User: The target is uracil phosphoribosyltransferase from Thermoprotei, a pyrimidine salvage enzyme. The site combines its N-terminal segment with a helix, strands and loops near its C-terminus. The binder is a nanobody.

Target: MPLFVLSKPITLHFLTQLRSKNTDQITFRKTLVRLGRIIGYEILNMLDYNIIEVETPLGVKAKGVYIYDLENIVIISILRAATPLVEGLLKALPTARLGVIAASRKETQVNLGYPKEMEVEIFYNKIPEINIKDNVIIADPMIATASTMLKALNIIKDKKPKRIFIVSIIISEYGLKRILESYPDVNIITVSIDPELDNRGYILPGLGDAGDRAFG

Starting nanobody: EVQLVESGGGVVQPGGSLRLSCAASGFTFPPNYMYWYRQAAGIERELIASIHRLGVAIYVDSVKGRFTISRDNSENTMYLQMNSLRAEDTGLYYCTAFSYRRVGGRYQLFRYWGQGTLVTVSS

Backbone model:
């Protein structure tokens, strides 16, 4: 399953805004929305479609495309940082059903070096029914150790959707390798693969804590 | 076969300059990101700079304003211009990049490192 690293000037423009420490909270949130919309359009290009005919107001038939898979999309928001990213995805995928997962990382795991497996606790899980026709998008702007994402994937895999997409803005090399090893068939869309995690499991160079930057 | 080869290291006085090169070969496509790391004696490697294939660069605070990363995609080569060198810049400098490719029916992420080039800043 492919990895898509979005490398166009527009996505890097927005990534630069997110990385800058000088970008204020409102701009940070709006930039996540804009990236979410771009990523949503990229996903639409990966979905199944039919060739159809439409009649123009001039009474002439024209051949076109209908992406029928767009009727079968579920977006899973990894709270809280994914909220504005998912807002943008919904602008591109307005008929998508929405689920949420909330988890927390235990700060007591700060040790010498970073942990191979960060302890994560899911404390809220509300997702719609998923079946074999559904394309599931799991969105989290920052994938560091991938501990939350791996737990979310475990839940979603058992429902046997048609496809799984992971959407991030920044994914660490470490987290990416963990996901690929456990779930080689998922589609991963990101803007950057960052090479390091610090001893607390934060991505470097990263952008800080996306939840704090978006919401305080 | 992917290879990264650094060059340009040497001995320089404080305040001096050096230009490091990293020649990349064996990539099917130019890597989206390339990185410079350094390693001082007794310390783990540290990221110092990154550059996207579109030329967008990021630096850690300790080198910002003194070092300039660049790349020439047509020559598949990355550079590090180091100015105003300090004794604490002494170390082994590595370039690194990722390759994402299918091996044994599975897509995998591979990280490649060069052998390193030594920079010594001393009086």
């Amino acid at each position: 399953m492919p990895l898509f690293v979005l490398s166009k000037p527009i996505t890097l423009h927005f990534l630069t805004q997110l990385r800058s420490k000088n970008t204020d909270q409102i701009t940070f949130r709006k930039t996540l929305v804009r990236l979410g919309r771009i990523i949503g359009y990229e996903i639409l290009n990966m979905l199944d479609y039919n060739i159809i005919e439409v009649e123009t107001p001039l009474g002439v038939k024209a051949k076109g495309v209908y992406i029928y898979d767009l009727e079968n999309i579920v977006i899973i928001s990894i709270l809280r940082a994914a909220t504005p990213l998912v807002e943008g995805l919904l602008k591109a995928l307005p008929t998508a059903r929405l689920g949420v997962i909330a988890a927390s990382r235990k700060e007591t795991q700060v040790n010498l070096g970073y942990p191979k497996e960060m302890e994560v606790e899911i404390f809220y899980n509300k997702i719609p029914e998923i079946n074999i026709k559904d394309n599931v998008i799991i969105a989290d702007p920052m994938i560091a150790t991938a501990s939350t994402m791996l737990k979310a994937l475990n839940i979603i895999k058992d429902k046997k959707p048609k496809r799984i997409f992971i959407v991030s803005i920044i994914i660490s090399e470490y987290g990416l390798k963990r996901i690929l090893e456990s779930y080689p068939d998922v589609n991963i869309i990101t803007v950057s693969i960052d090479p390091e995690l610090d001893n607390r499991g934060y991505i470097l160079p990263g952008l800080g804590d996306a939840g704090d930057r978006a919401f305080g | 076969e992917v290879q990264l080869v650094e060059s340009g290291g040497g001995v320089v006085q404080p305040g001096g300059s050096l230009r490091l090169s990293c020649a990349a070969s064996g990539f099917t496509f130019p890597p989206n990101y390339m990185y410079w790391y350094r390693q001082a004696a007794g310390i783990e490697r540290e990221l110092i700079a990154s550059i996207h294939r579109l030329g967008v660069a990021i630096y850690v605070d300790s080198v910002k304003g003194r070092f300039t990363i660049s790349r020439d995609n047509s020559e598949n080569t990355m550079y590090l211009q180091m100015n105003s060198l300090r004794a604490e810049d002494t170390g082994l400098y590595y370039c690194t990049a990722f390759s994402y490719r299918r091996v044994g029916g599975r897509y995998q992420l591979f990280r490649y490192w060069g052998q390193g080039t030594l920079v010594t800043v001393s009086s």

How should I read the results?

Reply: Both the complexes and the binding outcomes are computed predictions, with nothing measured. Each design mutates the running best, initially the starting nanobody, and is compared with it. Numbering is sequential along each chain, without an antibody scheme.

User: What does R to N at position 53 do?

Reply: It is predicted to impair binding. In CDR2, R53 hydrogen-bonds to target S7. Asparagine may be too short to reach, though the variant has no reliable pose to check.

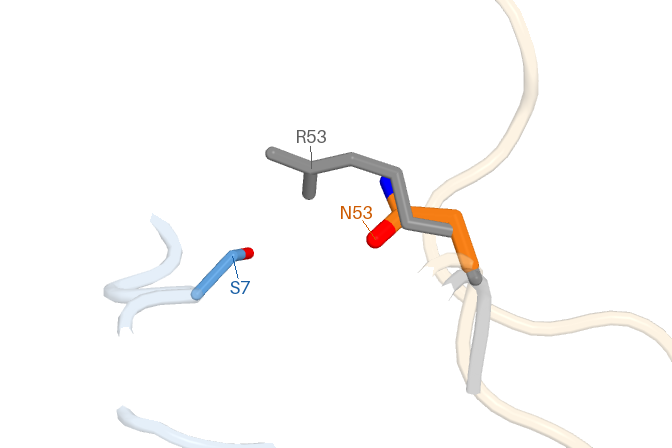
R to N at position 53 beside target S7, with the old side chain gray, the new orange and target residues blue. Only one of the repeated predictions is pictured each time, with dashes for its possible hydrogen bonds; a bond that most other predictions lack is treated as absent in the text.

User: And H to I at position 52?

Reply: Predicted binding is reduced. H52 hydrogen-bonds to target S7 and rests against S7 and L12. Isoleucine's placement is uncertain, but its side chain cannot form that bond, which may explain the loss.

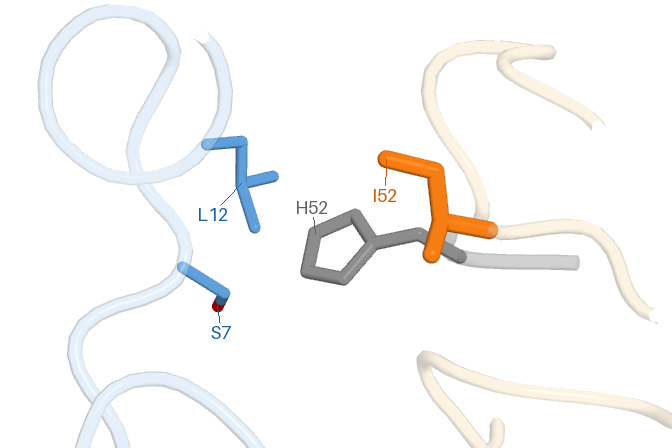
H to I at position 52, with target S7 and L12.

User: What about I to M at position 58, F to Y at 98 and R to H at 106?

Reply: This design comes out behind in the prediction. I58 contacts target R19 and P205, F98 lies against target E173, I193 and P195, and R106 hydrogen-bonds to the target backbone at L180 and E181. The new contacts are unresolved, and no single mutation can be blamed.

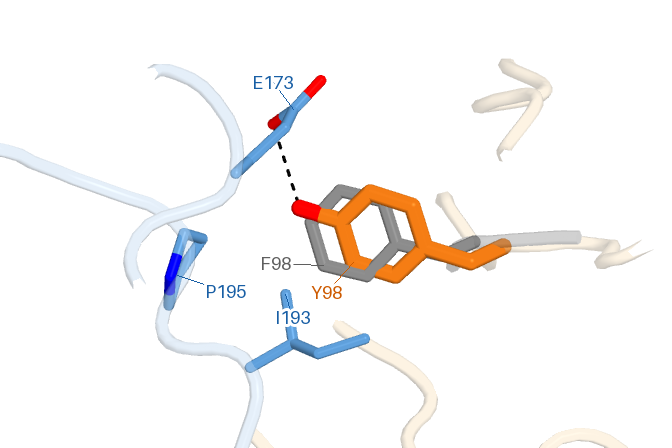
F to Y at position 98, with target E173, I193 and P195.

User: L to P at position 109?

Reply: The design is predicted to bind much more weakly. In CDR3, L109 nestles against target E173, L176, K177 and I193. No dependable pose emerges with proline, which plausibly removes nonpolar contact and distorts the loop.

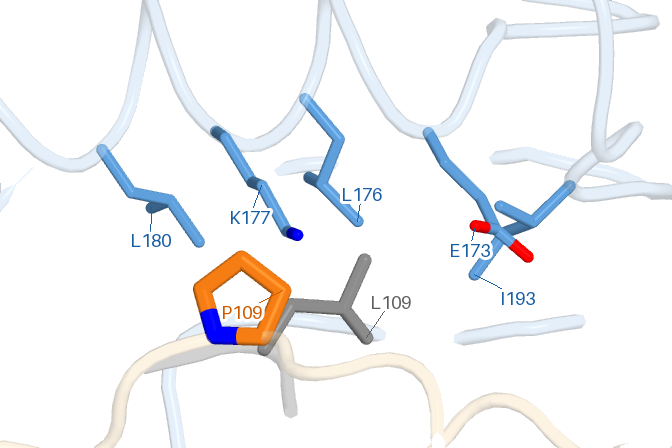
L to P at position 109, with target E173, L176, K177, L180 and I193.

User: How about R to E at position 53, I to V at 58 and Y to V at 107?

Reply: Predicted binding is greatly improved, and all three carry forward in the running best. Y107 touches only target M1, whereas V107 meets P2, L3 and L180, a nonpolar patch that may suit a compact side chain. V58 retains the contacts with target R19 and P205, while E53 gives up the bond to target S7 and has no steady partner.

Elsewhere, binder Y100 gains target V5 and I193. Binder Y33 leaves target V191 and S192 to hydrogen-bond with the I193 backbone, and binder N32 loses its bond to target S7. The gain cannot be assigned to one mutation.

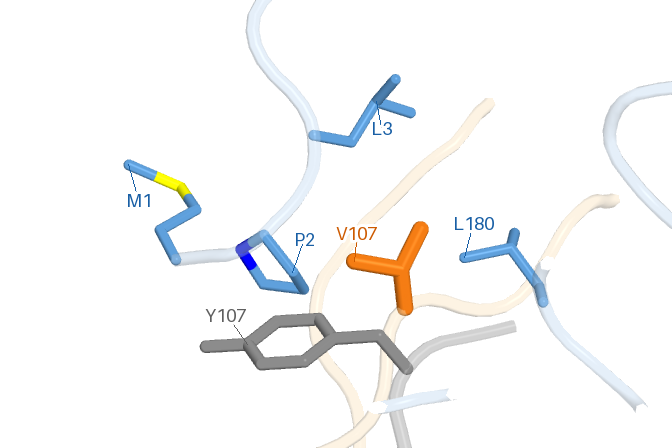
Y to V at position 107, with target M1, P2, L3 and L180.

User: What does Y to W at position 35 do?

Reply: It is predicted to be very harmful. Y35, in CDR1, sits against target P195. The larger indole ring may not fit there, although the model cannot place this variant reliably.

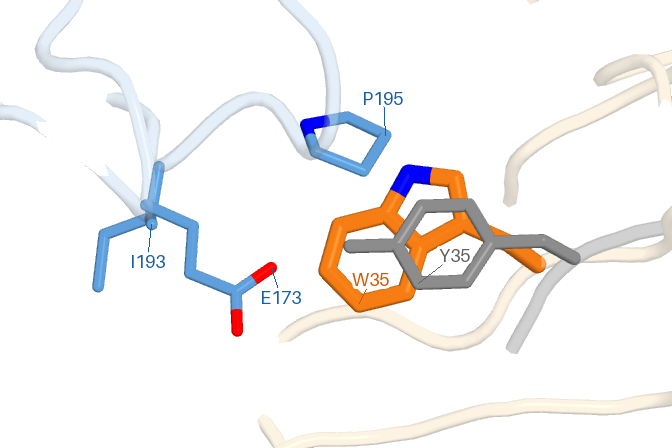
Y to W at position 35, with target E173, I193 and P195.

User: And Y to R at position 35, Y to A at 100 and R to I at 111?

Reply: Together they are predicted to impair binding severely. They remove the Y35 ring from target P195, the Y100 ring from target L3, V5 and I193, and the R111 salt bridge to target E173. Any of these losses could matter, and the resulting pose is uncertain.

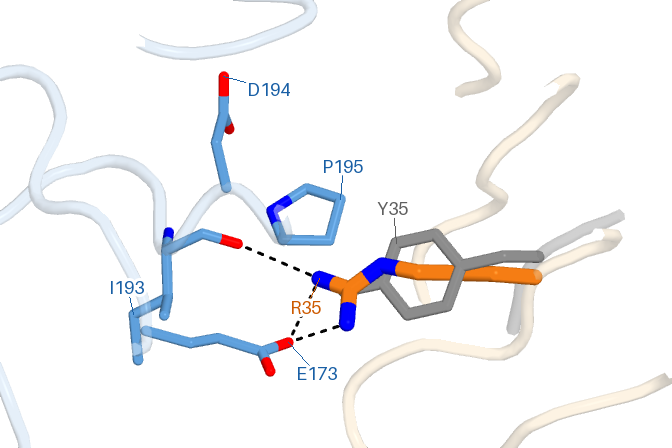
Y to R at position 35, with target E173, I193, D194 and P195.

User: R to Y at position 102, L to E at 109 and R to H at 111?

Reply: The design falls far behind in the prediction, with no settled pose. R102 only grazes target M1 and P2, but L109 now lies against target L176, K177 and L180. Charge beside those leucines may be costly, and the shorter, mostly neutral H111 probably loses the salt bridge to target E173.

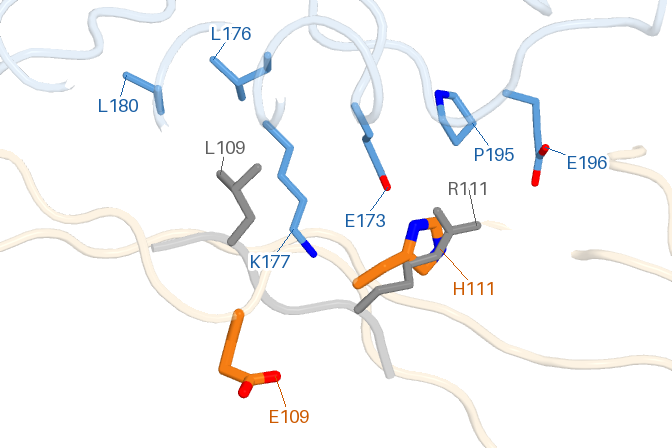
L to E at position 109 and R to H at 111, with target E173, L176, K177 and L180.

User: What about Y to V at position 33, F to W at 98 and R to Y at 111?

Reply: Predicted binding is sharply reduced. Y33 bonds to the backbone of target I193, F98 contacts target E173 and I193, and R111 pairs with that same glutamate. Lost polar bonds or crowding by tryptophan could contribute, but the new contacts are unknown.

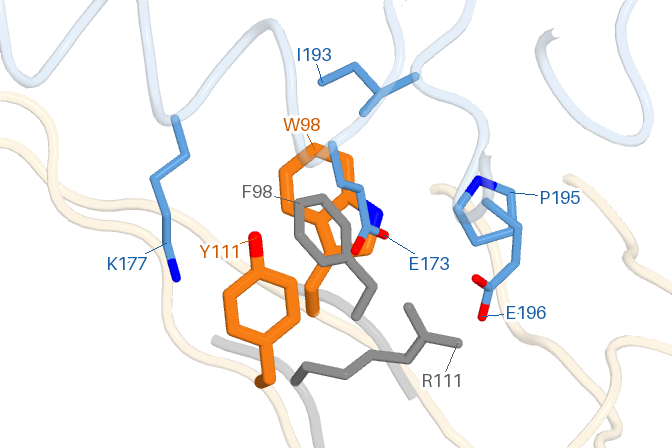
F to W at position 98 and R to Y at 111, with target E173, I193 and P195.

User: L to Y at position 109?

Reply: This design is predicted to bind far more weakly. Leucine fits against target L176, K177 and L180, while tyrosine yields no trustworthy pose. Given the proline result, this helix surface seems to prefer a medium-sized aliphatic side chain.

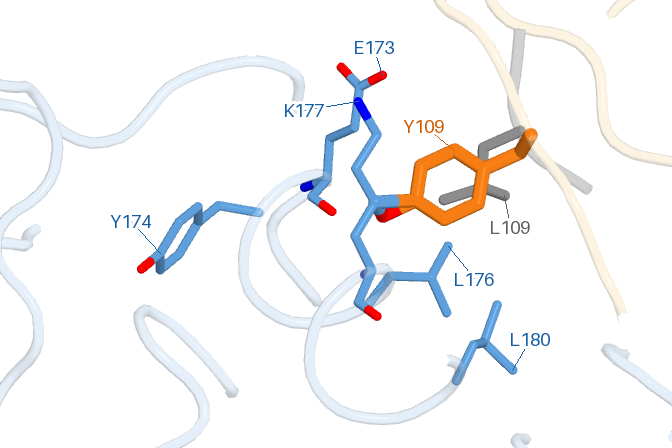
L to Y at position 109, with target L176, K177 and L180.

User: And Y to L at position 33, Y to I at 35 and L to Q at 54?

Reply: The combination is predicted to be very harmful. The tyrosines engage target I193 and P195, while L54 just brushes target S7 and L12. Aliphatic replacements lack tyrosine's flat ring and hydroxyl, a possible cause, but the pose is unclear and the effects cannot be separated.

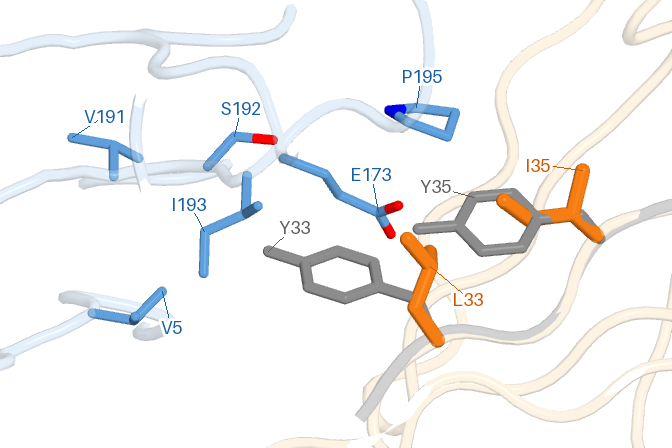
Y to L at position 33 and Y to I at 35, laid onto the earlier design's pose, with target E173, I193 and P195.

User: What does R to Y at position 101 do?

Reply: Predicted binding is essentially unchanged, and the running best keeps arginine. Neither residue makes lasting contact with the target, which probably explains the tolerance.

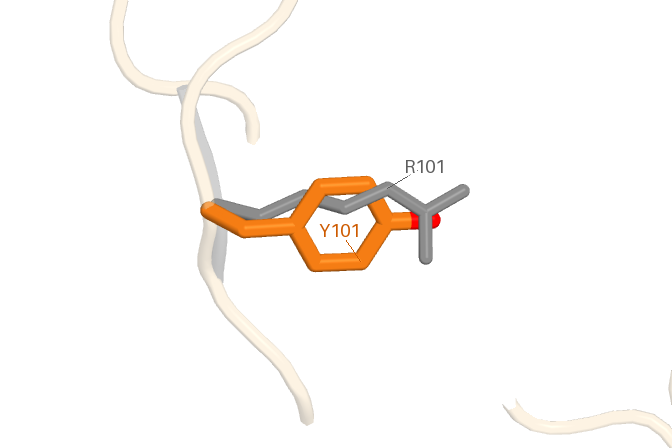
R to Y at position 101, with no target residue close enough to draw.

User: And Y to V at position 33 alone?

Reply: It comes out far behind in the prediction. Tyrosine leans on target I193 and hydrogen-bonds to its backbone, whereas valine holds no steady contact, suggesting that reach and the hydroxyl matter. Binder H52 and L54 pick up target L12 and P9, respectively, but binder V58 and V107 lose target R19 and L3.

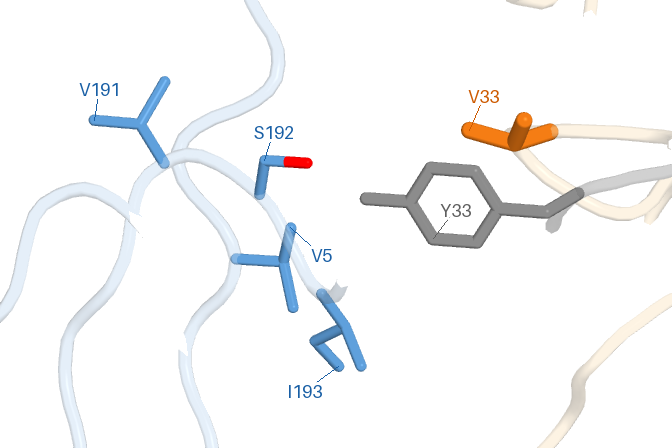
Y to V at position 33, with target V5, V191, S192 and I193.

User: R to I at position 111 alone?

Reply: The design is predicted to bind more weakly. A salt bridge with target E173 becomes a glancing contact, suggesting that positive charge is useful here.

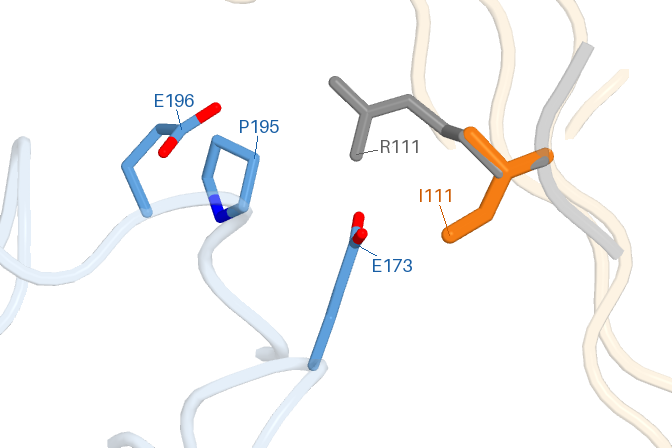
R to I at position 111, with target E173, P195 and E196.

User: How about H to R at position 52?

Reply: This design is predicted to bind much more tightly and becomes the running best. Histidine hydrogen-bonds to target S7, while arginine bonds instead to the backbone of target V191. Its length and hydrogen-bond donors probably allow this, and isoleucine offers neither. Binder E53 also gains contact with target S7, and binder L54 with target P9.

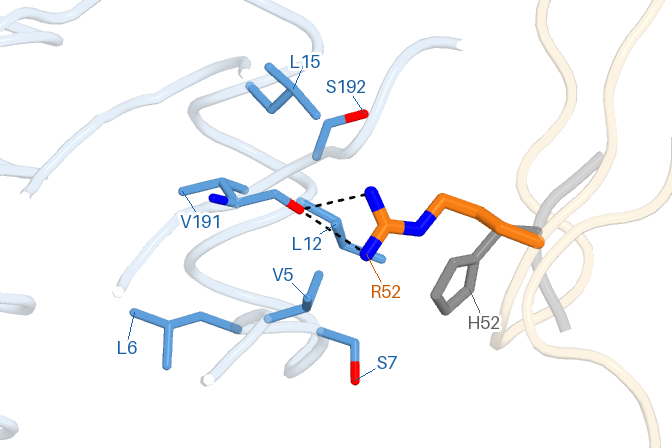
H to R at position 52, with target S7, L12 and V191.

User: R to A at position 52, R to A at 102 and R to E at 111?

Reply: They are predicted to impair binding greatly. The arginines contact the target's V191 backbone, M1 and E173, respectively. Alanines probably cannot reach those partners, and glutamate may repel E173, though without a credible pose these remain inferences.

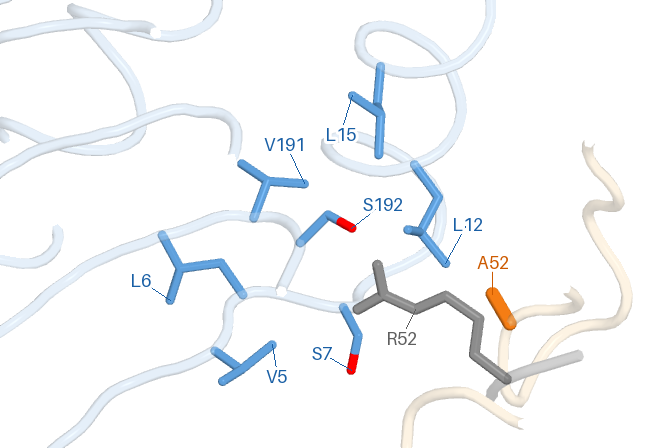
R to A at position 52, with target S7, L12 and V191.

User: Which design is best overall?

Reply: The one with H to R at position 52, R to E at 53, I to V at 58 and Y to V at 107. It is predicted to bind much more tightly than the start, with a confidently modeled interface.

Final nanobody: EVQLVESGGGVVQPGGSLRLSCAASGFTFPPNYMYWYRQAAGIERELIASIRELGVAVYVDSVKGRFTISRDNSENTMYLQMNSLRAEDTGLYYCTAFSYRRVGGRVQLFRYWGQGTLVTVSS

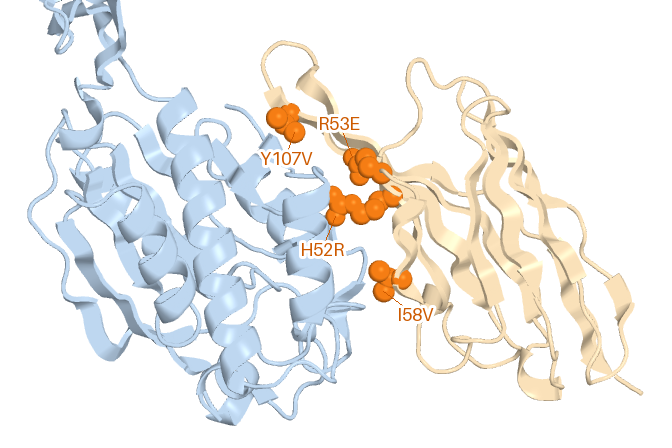
The final complex, with the target pale blue, the binder pale orange and side chains that differ from the start as orange spheres.

User: What does this target want from a binder?

Reply: The predictions favor aromatic rings across the site: binder Y33 at target I193, Y35 at P195, F98 at E173 and I193, and Y100 at L3, V5 and I193. Single mutations support the first two, while the others change only in combinations.

They also favor aliphatic side chains nearby, with binder L109 against target L176, K177 and L180. Binder V107 at the target's N-terminus and V58 at target R19 and P205 fit this pattern, though their individual contributions are unknown.

For polar contacts, the models favor arginine at binder position 52, reaching the target V191 backbone, and at 111, pairing with target E173. Framework Y37 and L47 contact target E196 and P195 but are untested.

The predictions argue against valine at binder position 33, tryptophan at 35, isoleucine at 52 or 111, asparagine at 53, and proline or tyrosine at 109.